# Notebook: a three-helix minibinder against a DUF2867 domain-containing protein

An arginine near the end of a long target helix gave this site its character: a positive charge at the rim of a surface that was otherwise largely greasy. The target was a DUF2867 domain-containing protein from Alphaproteobacteria, and the binder was a 63-residue minibinder.

Target sequence: MSKVQVLQRPPRKAQILGPVETLSYFDVRALPISRDLTAMQAWNIVMSRPLPGLALAFKIRDAVSSLFGVKKIGGFARSSGKEPVVGEKLDFFLIEGVSQDALILTERDRHLDVMTSITTTDGFLAITSSVVTHNLFGKLYMIPVGIAHKVIVTLMLARVSIALNTPSETLPSR

Starting binder sequence: MSSFEEFDEKVEKFLDKILDSDNFDESVEEEVFNIFLEAFFAELKGGDGSEIFYRKLRRLLNR

The predicted pose of the binder on its target:
């Protein structure tokens, strides 16, 4: 039985937006994995279907942004056979780094910067999240969103746990 | 505001139980998050959001 663990420090190859004491939000959750899994494979499992909290968060953010005429983009990527490339978008995130066991994603705007590191080092799938806020609105926004984020990341890790505890043919074949 | 800090801590504790449950699967993901939203808004209104989260999550997972 796999159990999600909260870690105090980023695992190997994870990146964060700066020293922990300078972040408005910092969270590391890890799931022990019993077999080899690339960071990209883990992300594909996580994003194989819409996450309920993520869709709502983007709807709220899009609604606020539409008051200022910003176009919204729903994340979807046709995966199979498409290699991730640094500098391109994966769903709606910018790929900052990619290797077998690390995927570094960012989203930046006028209120806050978000970095999400997905790593599969040392027998753990870990999602490391860091946020730097740029104004008071960003700081206040992160109070409720930080709590919601913990639920969402736990659901992300649960998806991978379920996929790994089912026969191997259930992993995305794309 | 220690009430949101306490809510955060209790949500964290109950999240640890999600992966331990034999009754958790993909079909209940949306309801887990909806229960969280209900709990969160109850906390905003001065209620006990963590009690709602625990009670409804336990019922959903049959614990």
């Amino acid at each position: 039985m796999s159990k999600v663990q909260v870690l105090q420090r980023p695992p190997r190859k994870a990146q964060i937006l700066g020293p922990v004491e300078t972040l408005s939000y910092f969270d590391v959750r890890a799931l022990p994995i019993s077999r080899d899994l690339t960071a990209m494979q883990a992300w594909n499992i996580v994003m194989s279907r819409p996450l309920p909290g993520l869709a709502l968060a983007f709807k709220i953010r899009d609604a606020v942004s539409s008051l200022f005429g910003v176009k919204k983009i729903g994340g979807f990527a046709r995966s199979s056979g498409k290699e991730p490339v640094v500098g391109e978008k994966l769903d709606f995130f910018l790929i900052e780094g990619v290797s077998q066991d690390a995927l570094i994603l960012t989203e930046r705007d006028r209120h806050l910067d978000v970095m999400t590191s997905i790593t599969t080092t040392d027998g753990f799938l870990a999602i490391t999240s860091s946020v730097v806020t740029h104004n008071l609105f960003g700081k206040l926004y992160m109070i409720p969103v930080g709590i919601a984020h913990k639920v969402i990341v736990t659901l992300m890790l649960a998806r991978v746990s379920i996929a790994l505890n089912t026969p191997s043919e259930t992993l995305p074949s794309r | 505001m220690s009430s949101f800090e306490e809510f955060d801590e209790k949500v964290e504790k109950f999240l640890d139980k999600i992966l331990d449950s034999d009754n958790f699967d993909e079909s209940v993901e949306e309801e887990v998050f909806n229960i969280f939203l209900e709990a969160f808004f109850a906390e905003l209104k001065g209620g006990d959001g963590s009690e709602i989260f625990y009670r409804k999550l336990r019922r959903l997972l049959n614990r």

That arginine was target Arg159. Its helix also offered Ile147, Val151, Leu155, Ala158 and Ile162, with Lys150 among them. Arg49 and Pro52 came from a loop, Arg29 from a strand, and Val4 from the chain's start. All structures and outcomes here were computed by a prediction model; no assay measured any binding.

In the starting model, binder Glu29 formed salt bridges with both Arg49 and Arg159, Glu12 paired with Arg29, and Asp8 with Lys150. Binder Leu15, Leu19, Phe24, Phe33, Phe36 and Phe40 covered the greasy surface between. This was the first incumbent. Each design below was built on the incumbent of its moment.

## Design 1: D20W and E29Y

The D20W/E29Y variant of the binder was predicted to lose affinity, by a large margin, and the incumbent stayed. Binder Asp20, late in helix 1, had only grazed target Met1, Ser2 and Lys3. Glu29, in helix 2, had bridged Arg49 and Arg159. The model no longer placed the binder reliably, so the new contacts could not be read. Tyrosine carries no negative charge, and losing the partner of two arginines probably hurt, though D20W may have contributed.

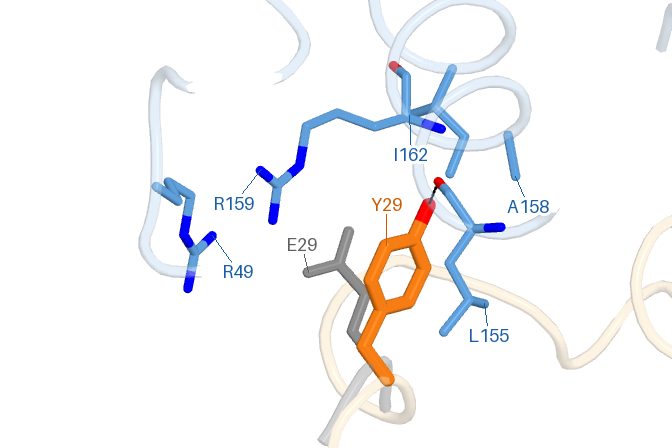
Close-up of E29Y with target residues Arg49, Leu155, Ala158, Arg159 and Ile162; the old side chain is gray, the new one orange and the target blue. Only one of the repeated predictions is pictured each time, with dashes for its possible hydrogen bonds; a bond that most other predictions lack is treated as absent in the text.

## Design 2: E12H and E26W

Mutant: E12H/E26W; predicted classification: strongly affinity-reducing. The incumbent was kept. Glu12, in helix 1, had held a salt bridge with target Arg29, while Glu26, at the start of helix 2, had lain against Arg49. With both replaced, no dependable binding arrangement emerged. Both mutations removed an acid facing an arginine, which plausibly explains the loss without dividing the blame.

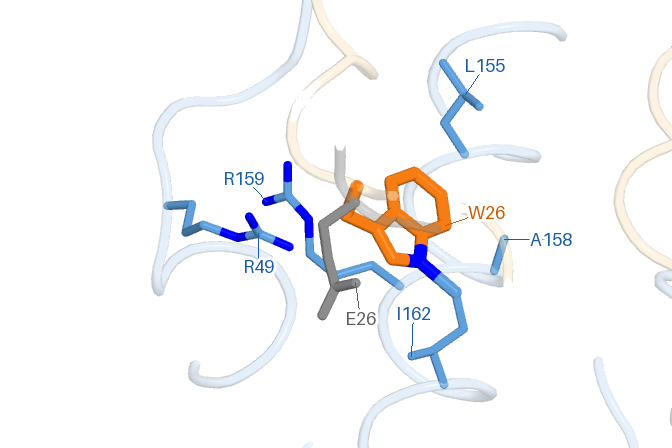
Close-up of E26W with target residues Arg49, Leu155, Ala158, Arg159 and Ile162.

## Design 3: D20W, E30Y and V32F

With D20W, E30Y and V32F, binding was predicted to weaken greatly, so nothing was carried forward. This time the pose could be read. Trp20 rested on target Ser2 and Lys3, Tyr30 kept the Pro52 contact of Glu30, and Phe32 touched Val151 where Val32 had touched Leu155. Elsewhere, binder Phe24 lost Ala158, while Phe4, Val11 and Glu29 each gained a neighbor. The contacts did not explain so large a drop: more surface was touched, yet the prediction was far poorer.

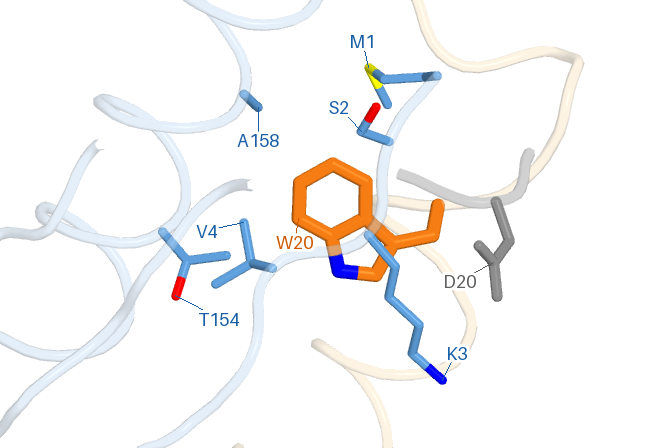
Close-up of D20W with target residues Met1, Ser2, Lys3, Val4, Thr154 and Ala158.

## Design 4: F7R, D8S and F36L

For the binder carrying F7R, D8S and F36L, the association with the target was predicted to be strongly disfavored relative to the incumbent, which remained in place. Phe7 and Asp8, early in helix 1, had both met target Ile147, and Asp8 had also paired with Lys150. Phe36, in the middle of helix 2, had covered Ile147, Ala148 and Val151. The altered binder had no trustworthy placement. One likely factor was charge: the mutations added an arginine and removed an acid close to a target lysine.

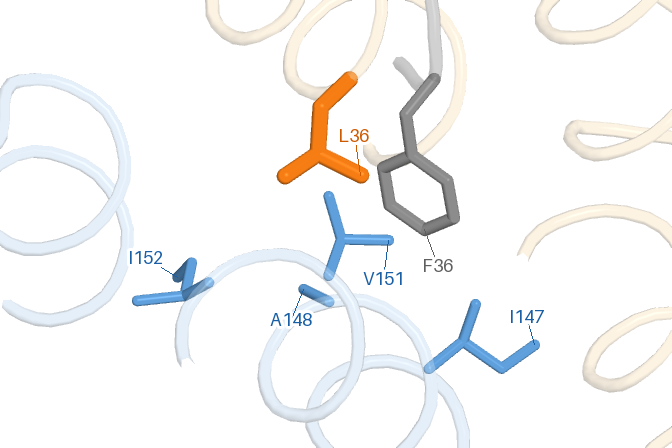
Close-up of F36L with target residues Ile147, Ala148, Val151 and Ile152.

## Design 5: L15I, E30D and F36W

Predicted effect on affinity, L15I/E30D/F36W: detrimental, and severely so. The incumbent stood. Leu15, at the center of helix 1, had lain along target Lys150, Val151 and Thr154; Glu30 had met Pro52; Phe36 had filled the area around Ile147, Ala148 and Val151. The model gave no firm position for the replacements. All three kept the general character of the originals, so a change of size or shape within the greasy center is the likeliest, but unproven, reason.

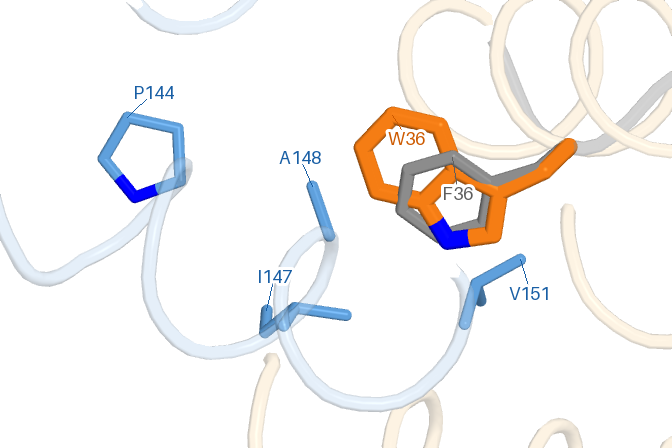
Close-up of F36W with target residues Pro144, Ile147, Ala148 and Val151.

## Design 6: D8I and E26S

The D8I/E26S variant was predicted to lose affinity heavily and was set aside. In the incumbent, Asp8 had touched target Ile147 and paired with Lys150, and Glu26 had rested on Arg49. The binder's new position was too uncertain to interpret. Each mutation removed a negative charge beside a positive target residue, a reasonable explanation for the pair, though not for either alone.

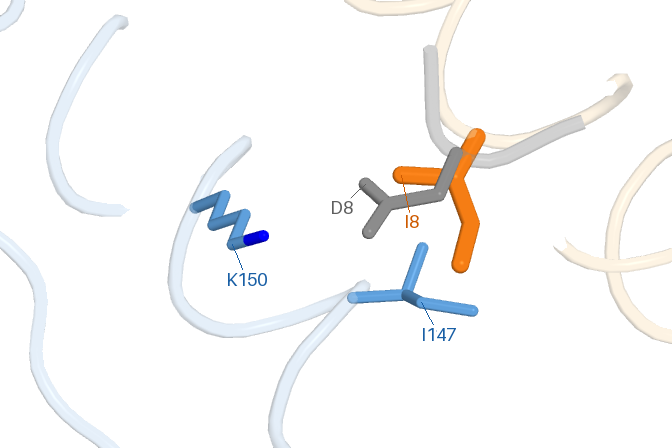
Close-up of D8I with target residues Ile147 and Lys150.

## Design 7: D8K, I18V and L37Y

Mutant: D8K/I18V/L37Y; predicted classification: affinity-reducing, by a wide margin. The incumbent was unchanged. Asp8 had paired with target Lys150, Ile18 had lightly brushed Thr154, and Leu37, in helix 2, had met Leu56. No convincing pose came back. D8K set a lysine where an acid had faced a lysine, so repulsion between like charges probably contributed.

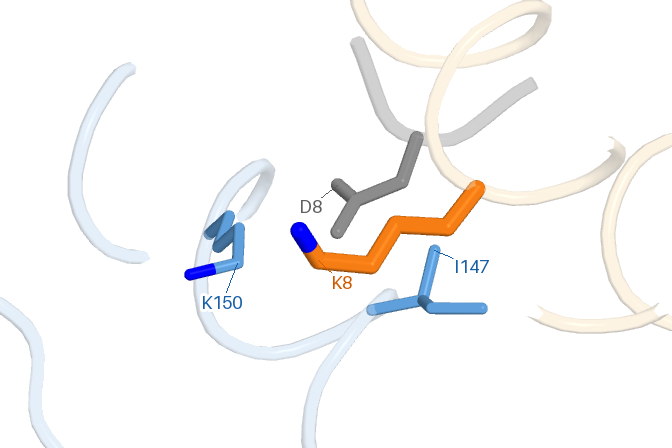
Close-up of D8K with target residues Ile147 and Lys150.

## Design 8: F4L, I18L and L19Y

With F4L, I18L and L19Y, binding was predicted to hold steady; the incumbent was retained. Leu4, near the start of helix 1, stayed at the margin by target Ile143 and Ile147, much as Phe4 had grazed Ile147. Leu18 made only slight contact with Met1 and Thr154. The clearest change was at position 19, where leucine had covered Val4 and Ala158 and tyrosine instead met Lys3, Val4 and Thr154. Contacts gained and lost there may have roughly balanced.

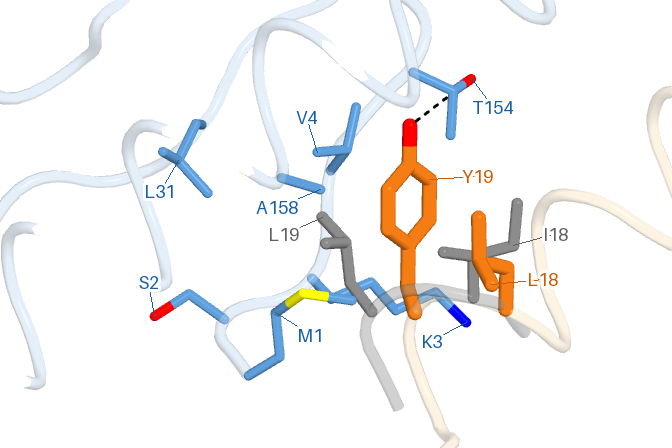
Close-up of L19Y and I18L with target residues Met1, Ser2, Lys3, Val4, Leu31, Thr154 and Ala158.

## Design 9: F24Y and E30Q

For the binder carrying F24Y and E30Q, the association with the target was predicted to be favored over the incumbent, and both mutations were carried forward. Phe24, in the loop between helices 1 and 2, had touched target Leu155, Ala158 and Ile162; Tyr24 met Met1 and Ile162. Gln30 kept the Pro52 contact of Glu30. Asp20 also gained a salt bridge with Lys3, while Leu37 lost Leu56. That new charge pair may have helped, but the two mutations cannot be separated.

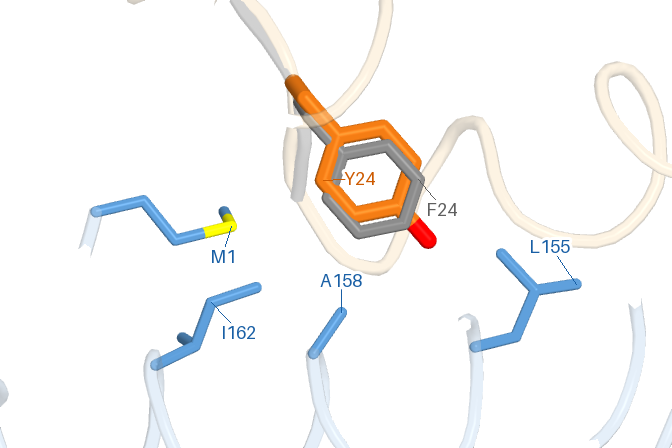
Close-up of F24Y with target residues Met1, Leu155, Ala158 and Ile162.

## Design 10: V11T, E26W and E29A

Predicted effect on affinity, V11T/E26W/E29A: detrimental, and large. The new incumbent stayed. In it, Val11 lay on target Ile147, Glu26 paired with Arg49 and touched Ile162, and Glu29 bridged Arg49 and Arg159 while meeting Pro52 and Leu155. The mutant's binding mode was left unresolved. Two acids beside the arginines had gone at once, probably a serious cost.

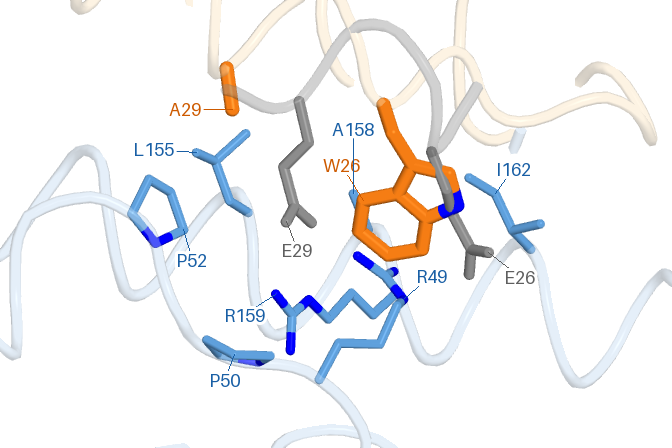
Close-up of E26W and E29A, laid onto the earlier design's pose, with target residues Arg49, Pro50, Pro52, Leu155, Ala158, Arg159 and Ile162.

## Design 11: D8Y and E26R

The D8Y/E26R variant was predicted to lose a great deal of affinity, and the incumbent held its place. Asp8 had paired with target Lys150, and Glu26 with Arg49 while also touching Ile162. After the mutations, the model could not commit to a pose. E26R put arginine opposite arginine, and D8Y removed another acid, so the altered charge pattern is a plausible cause.

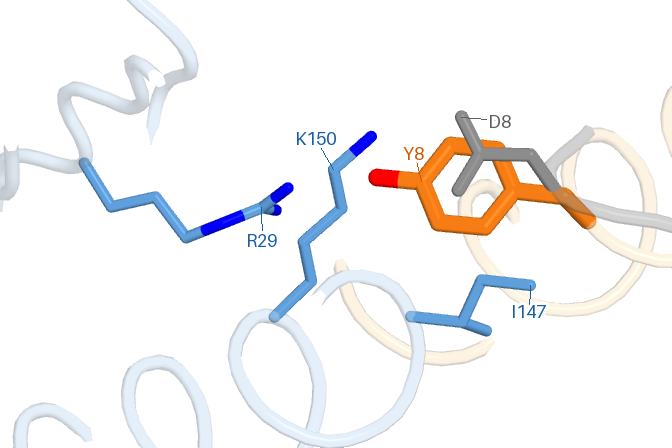
Close-up of D8Y, laid onto the earlier design's pose, with target residues Arg29, Ile147 and Lys150.

## Design 12: F4N, E26K and E29D

Mutant: F4N/E26K/E29D; predicted classification: strongly affinity-reducing. None of it was adopted. Phe4 had met target Ile143, Glu26 had paired with Arg49, and Glu29 had bridged Arg49 and Arg159. The new arrangement could not be modelled with confidence. E26K brought a positive charge toward Arg49, a likely problem. E29D kept the charge on a shorter side chain, but its own effect stayed hidden.

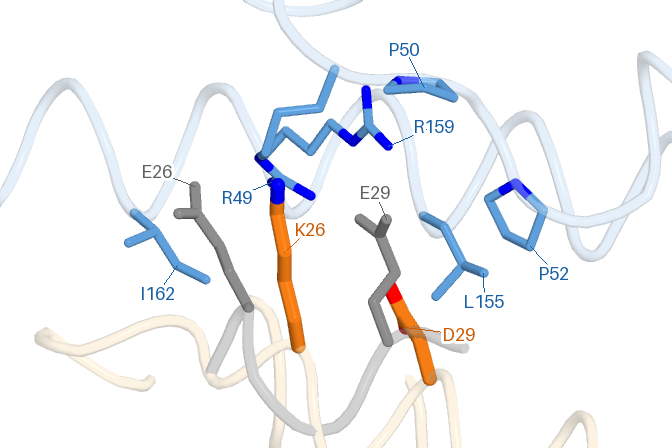
Close-up of E29D and E26K, laid onto the earlier design's pose, with target residues Arg49, Pro50, Pro52, Leu155, Arg159 and Ile162.

## Design 13: L15M and L19A

With L15M and L19A, binding was predicted to weaken plainly, and the incumbent remained. Met15 kept the contacts of Leu15 with target Val151 and Thr154 and added Leu155. Ala19, however, only skimmed Met1 and Ser2, whereas Leu19 had covered Val4 and Thr154. The small alanine probably left greasy surface uncovered, though L15M was not tested separately here.

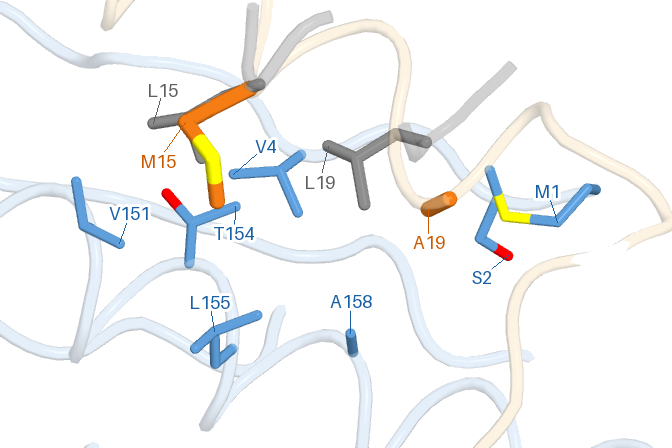
Close-up of L15M and L19A with target residues Met1, Ser2, Val4, Val151, Thr154, Leu155 and Ala158.

## Design 14: Y24F, D25E and E29A

For the binder carrying Y24F, D25E and E29A, the association with the target was predicted to be strongly disfavored relative to the incumbent, which stayed. Phe24 exchanged target Met1 for Ala158 and kept Ile162; Glu25, in the same loop, still only grazed Ile162. Ala29 touched Arg159 but had lost both salt bridges, and Phe33 no longer met Pro52. The missing charge at position 29 was the most evident deficit, though Y24F may have added to it.

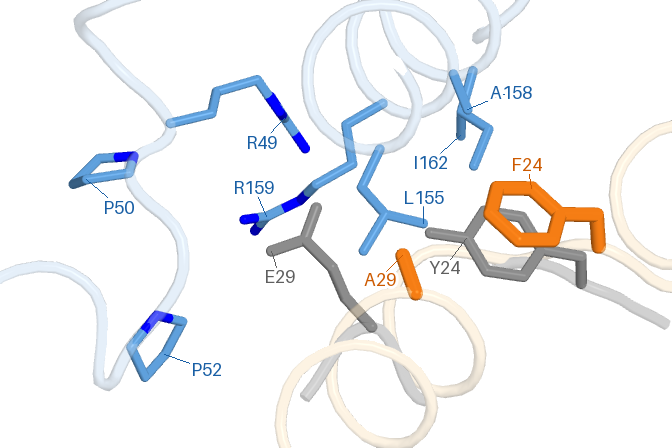
Close-up of Y24F and E29A with target residues Arg49, Pro50, Pro52, Leu155, Ala158, Arg159 and Ile162.

## Design 15: F4L, D16L and D22E

Predicted effect on affinity, F4L/D16L/D22E: beneficial. All three mutations were carried into the new incumbent. Leu4 met target Ile147 where Phe4 had met Ile143. Asp16, in helix 1, had made no steady contact, but Leu16 lay on Val4. Residue 22, in the loop, touched nothing before or after. Leu19 also regained Ala158. Greasy Leu16 against greasy Val4 offers a sensible partial explanation, though F4L came with it.

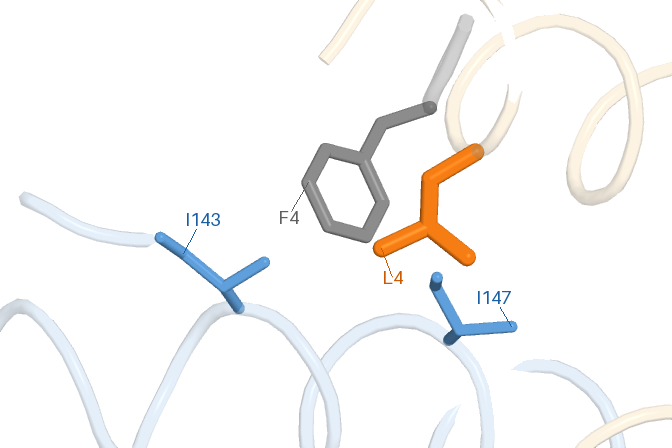
Close-up of F4L with target residues Ile143 and Ile147.

## Design 16: L19V and K45R

The L19V/K45R variant was predicted to gain affinity and became the incumbent. Val19 kept target Val4 and Ala158 and added Thr154. Residue 45, in helix 2, had no steady target contact as lysine or as arginine. The change at the interface therefore pointed to position 19, where the smaller valine apparently fitted well, but an indirect effect of K45R could not be excluded.

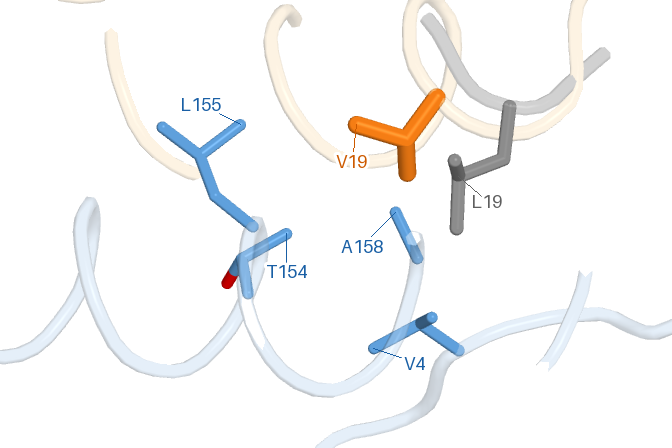
Close-up of L19V with target residues Val4, Thr154, Leu155 and Ala158.

## Design 17: E12Y, F33Y and F40L

Mutant: E12Y/F33Y/F40L; predicted classification: affinity-reducing, by a large margin. The incumbent was kept. Glu12 had paired with target Arg29; Phe33 had covered Pro52, Gly53, Ile152 and Leu155; Phe40, further along helix 2, had met Pro144 and Ile147. No stable answer emerged for the mutant's position. Losing the acid opposite Arg29 probably mattered, but two aromatic contact positions had changed as well.

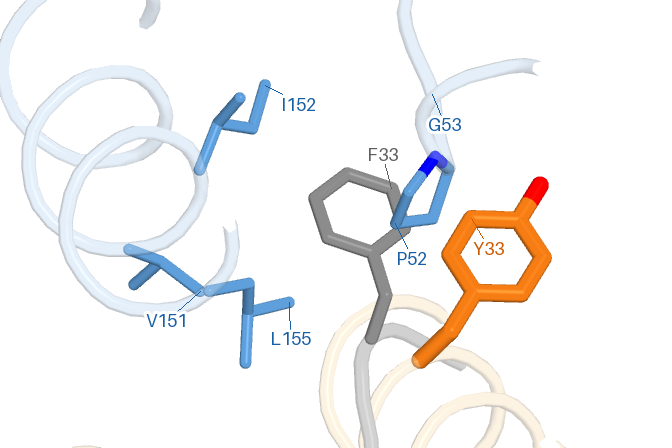
Close-up of F33Y, laid onto the earlier design's pose, with target residues Pro52, Gly53, Val151, Ile152 and Leu155.

## Design 18: D8N, E12D and E26Q

With D8N, E12D and E26Q, binding was predicted to hold steady, and the incumbent was retained. Asn8 kept target Ile147 but lost the salt bridge with Lys150. Asp12 still paired with Arg29. Gln26 replaced its salt bridge to Arg49 with a hydrogen bond and also touched Ile162. These polar replacements preserved much of the contact pattern, which may be why the prediction barely moved.

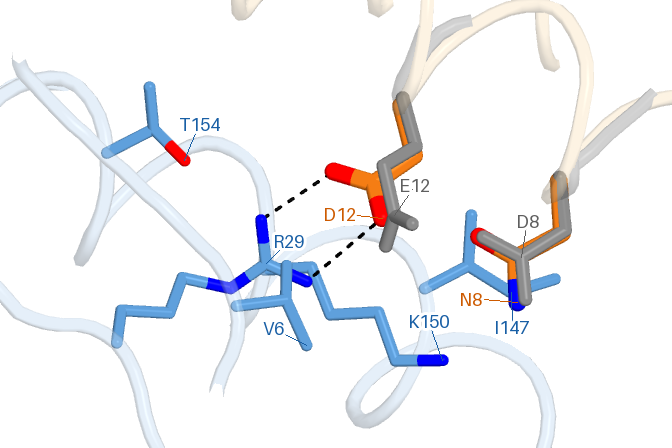
Close-up of E12D and D8N with target residues Val6, Arg29, Ile147, Lys150 and Thr154.

## Design 19: L15M and E26K

For the binder carrying L15M and E26K, the association with the target was predicted to be strongly disfavored relative to the incumbent, which was left as it stood. Leu15 had covered target Val151 and Thr154, and Glu26 had paired with Arg49. The model offered no pose worth reading. Lysine facing Arg49 is the likelier culprit on charge grounds, but L15M was present too.

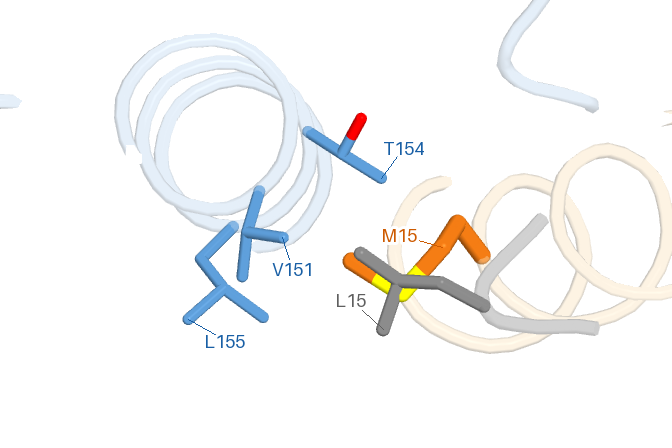
Close-up of L15M, laid onto the earlier design's pose, with target residues Val151, Thr154 and Leu155.

## Where the incumbent ended

Design 16 finished as the overall best, predicted to be far better than the starting binder. It carried F4L, D16L, L19V, D22E, F24Y, E30Q and K45R.

Final binder sequence: MSSLEEFDEKVEKFLLKIVDSENYDESVEQEVFNIFLEAFFAELRGGDGSEIFYRKLRRLLNR

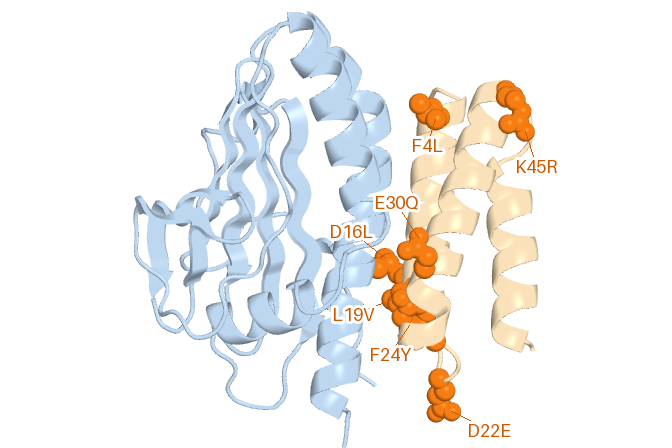
The whole final complex, with the target pale blue, the binder pale orange, and the side chains that differ from the start shown as orange spheres.

## What this target wanted from a binder

Every design changed at least two residues, so these lessons are what the predictions favored, not proof for single mutations.

The predictions favored acids facing the target's positive charges. Glu29 served Arg49 and Arg159, and every design that replaced it, even with aspartate, fared far worse. At position 12, opposite Arg29, aspartate appeared in a neutral design, while histidine and tyrosine appeared only in poor ones. At position 26, near Arg49, glutamine was tolerated in company; tryptophan, serine, lysine and arginine were not. Position 8, near Lys150, followed a similar pattern: asparagine occurred in a neutral design, while serine, isoleucine, lysine and tyrosine occurred in much poorer ones.

Between those charges, the predictions favored a well-fitted greasy surface. Phe33, Phe36 and Phe40 were best left alone, since every design altering them did far worse. Leu15 also looked worth keeping. Position 19 called for a side chain that covered Val4: valine was in the best design, tyrosine in a neutral one, and alanine in a weaker one. Leucine at position 16 added contact with Val4, and leucine was acceptable at position 4.

At the edges, Tyr24 and Gln30 arrived together in an improved design. Tryptophan at position 20 appeared only in designs that fell far behind, even when it made extra contacts. The main things to avoid were positive charge near the target's arginines and Lys150, lost acids at positions 12 and 29, and the assumption that more contact must mean stronger predicted binding.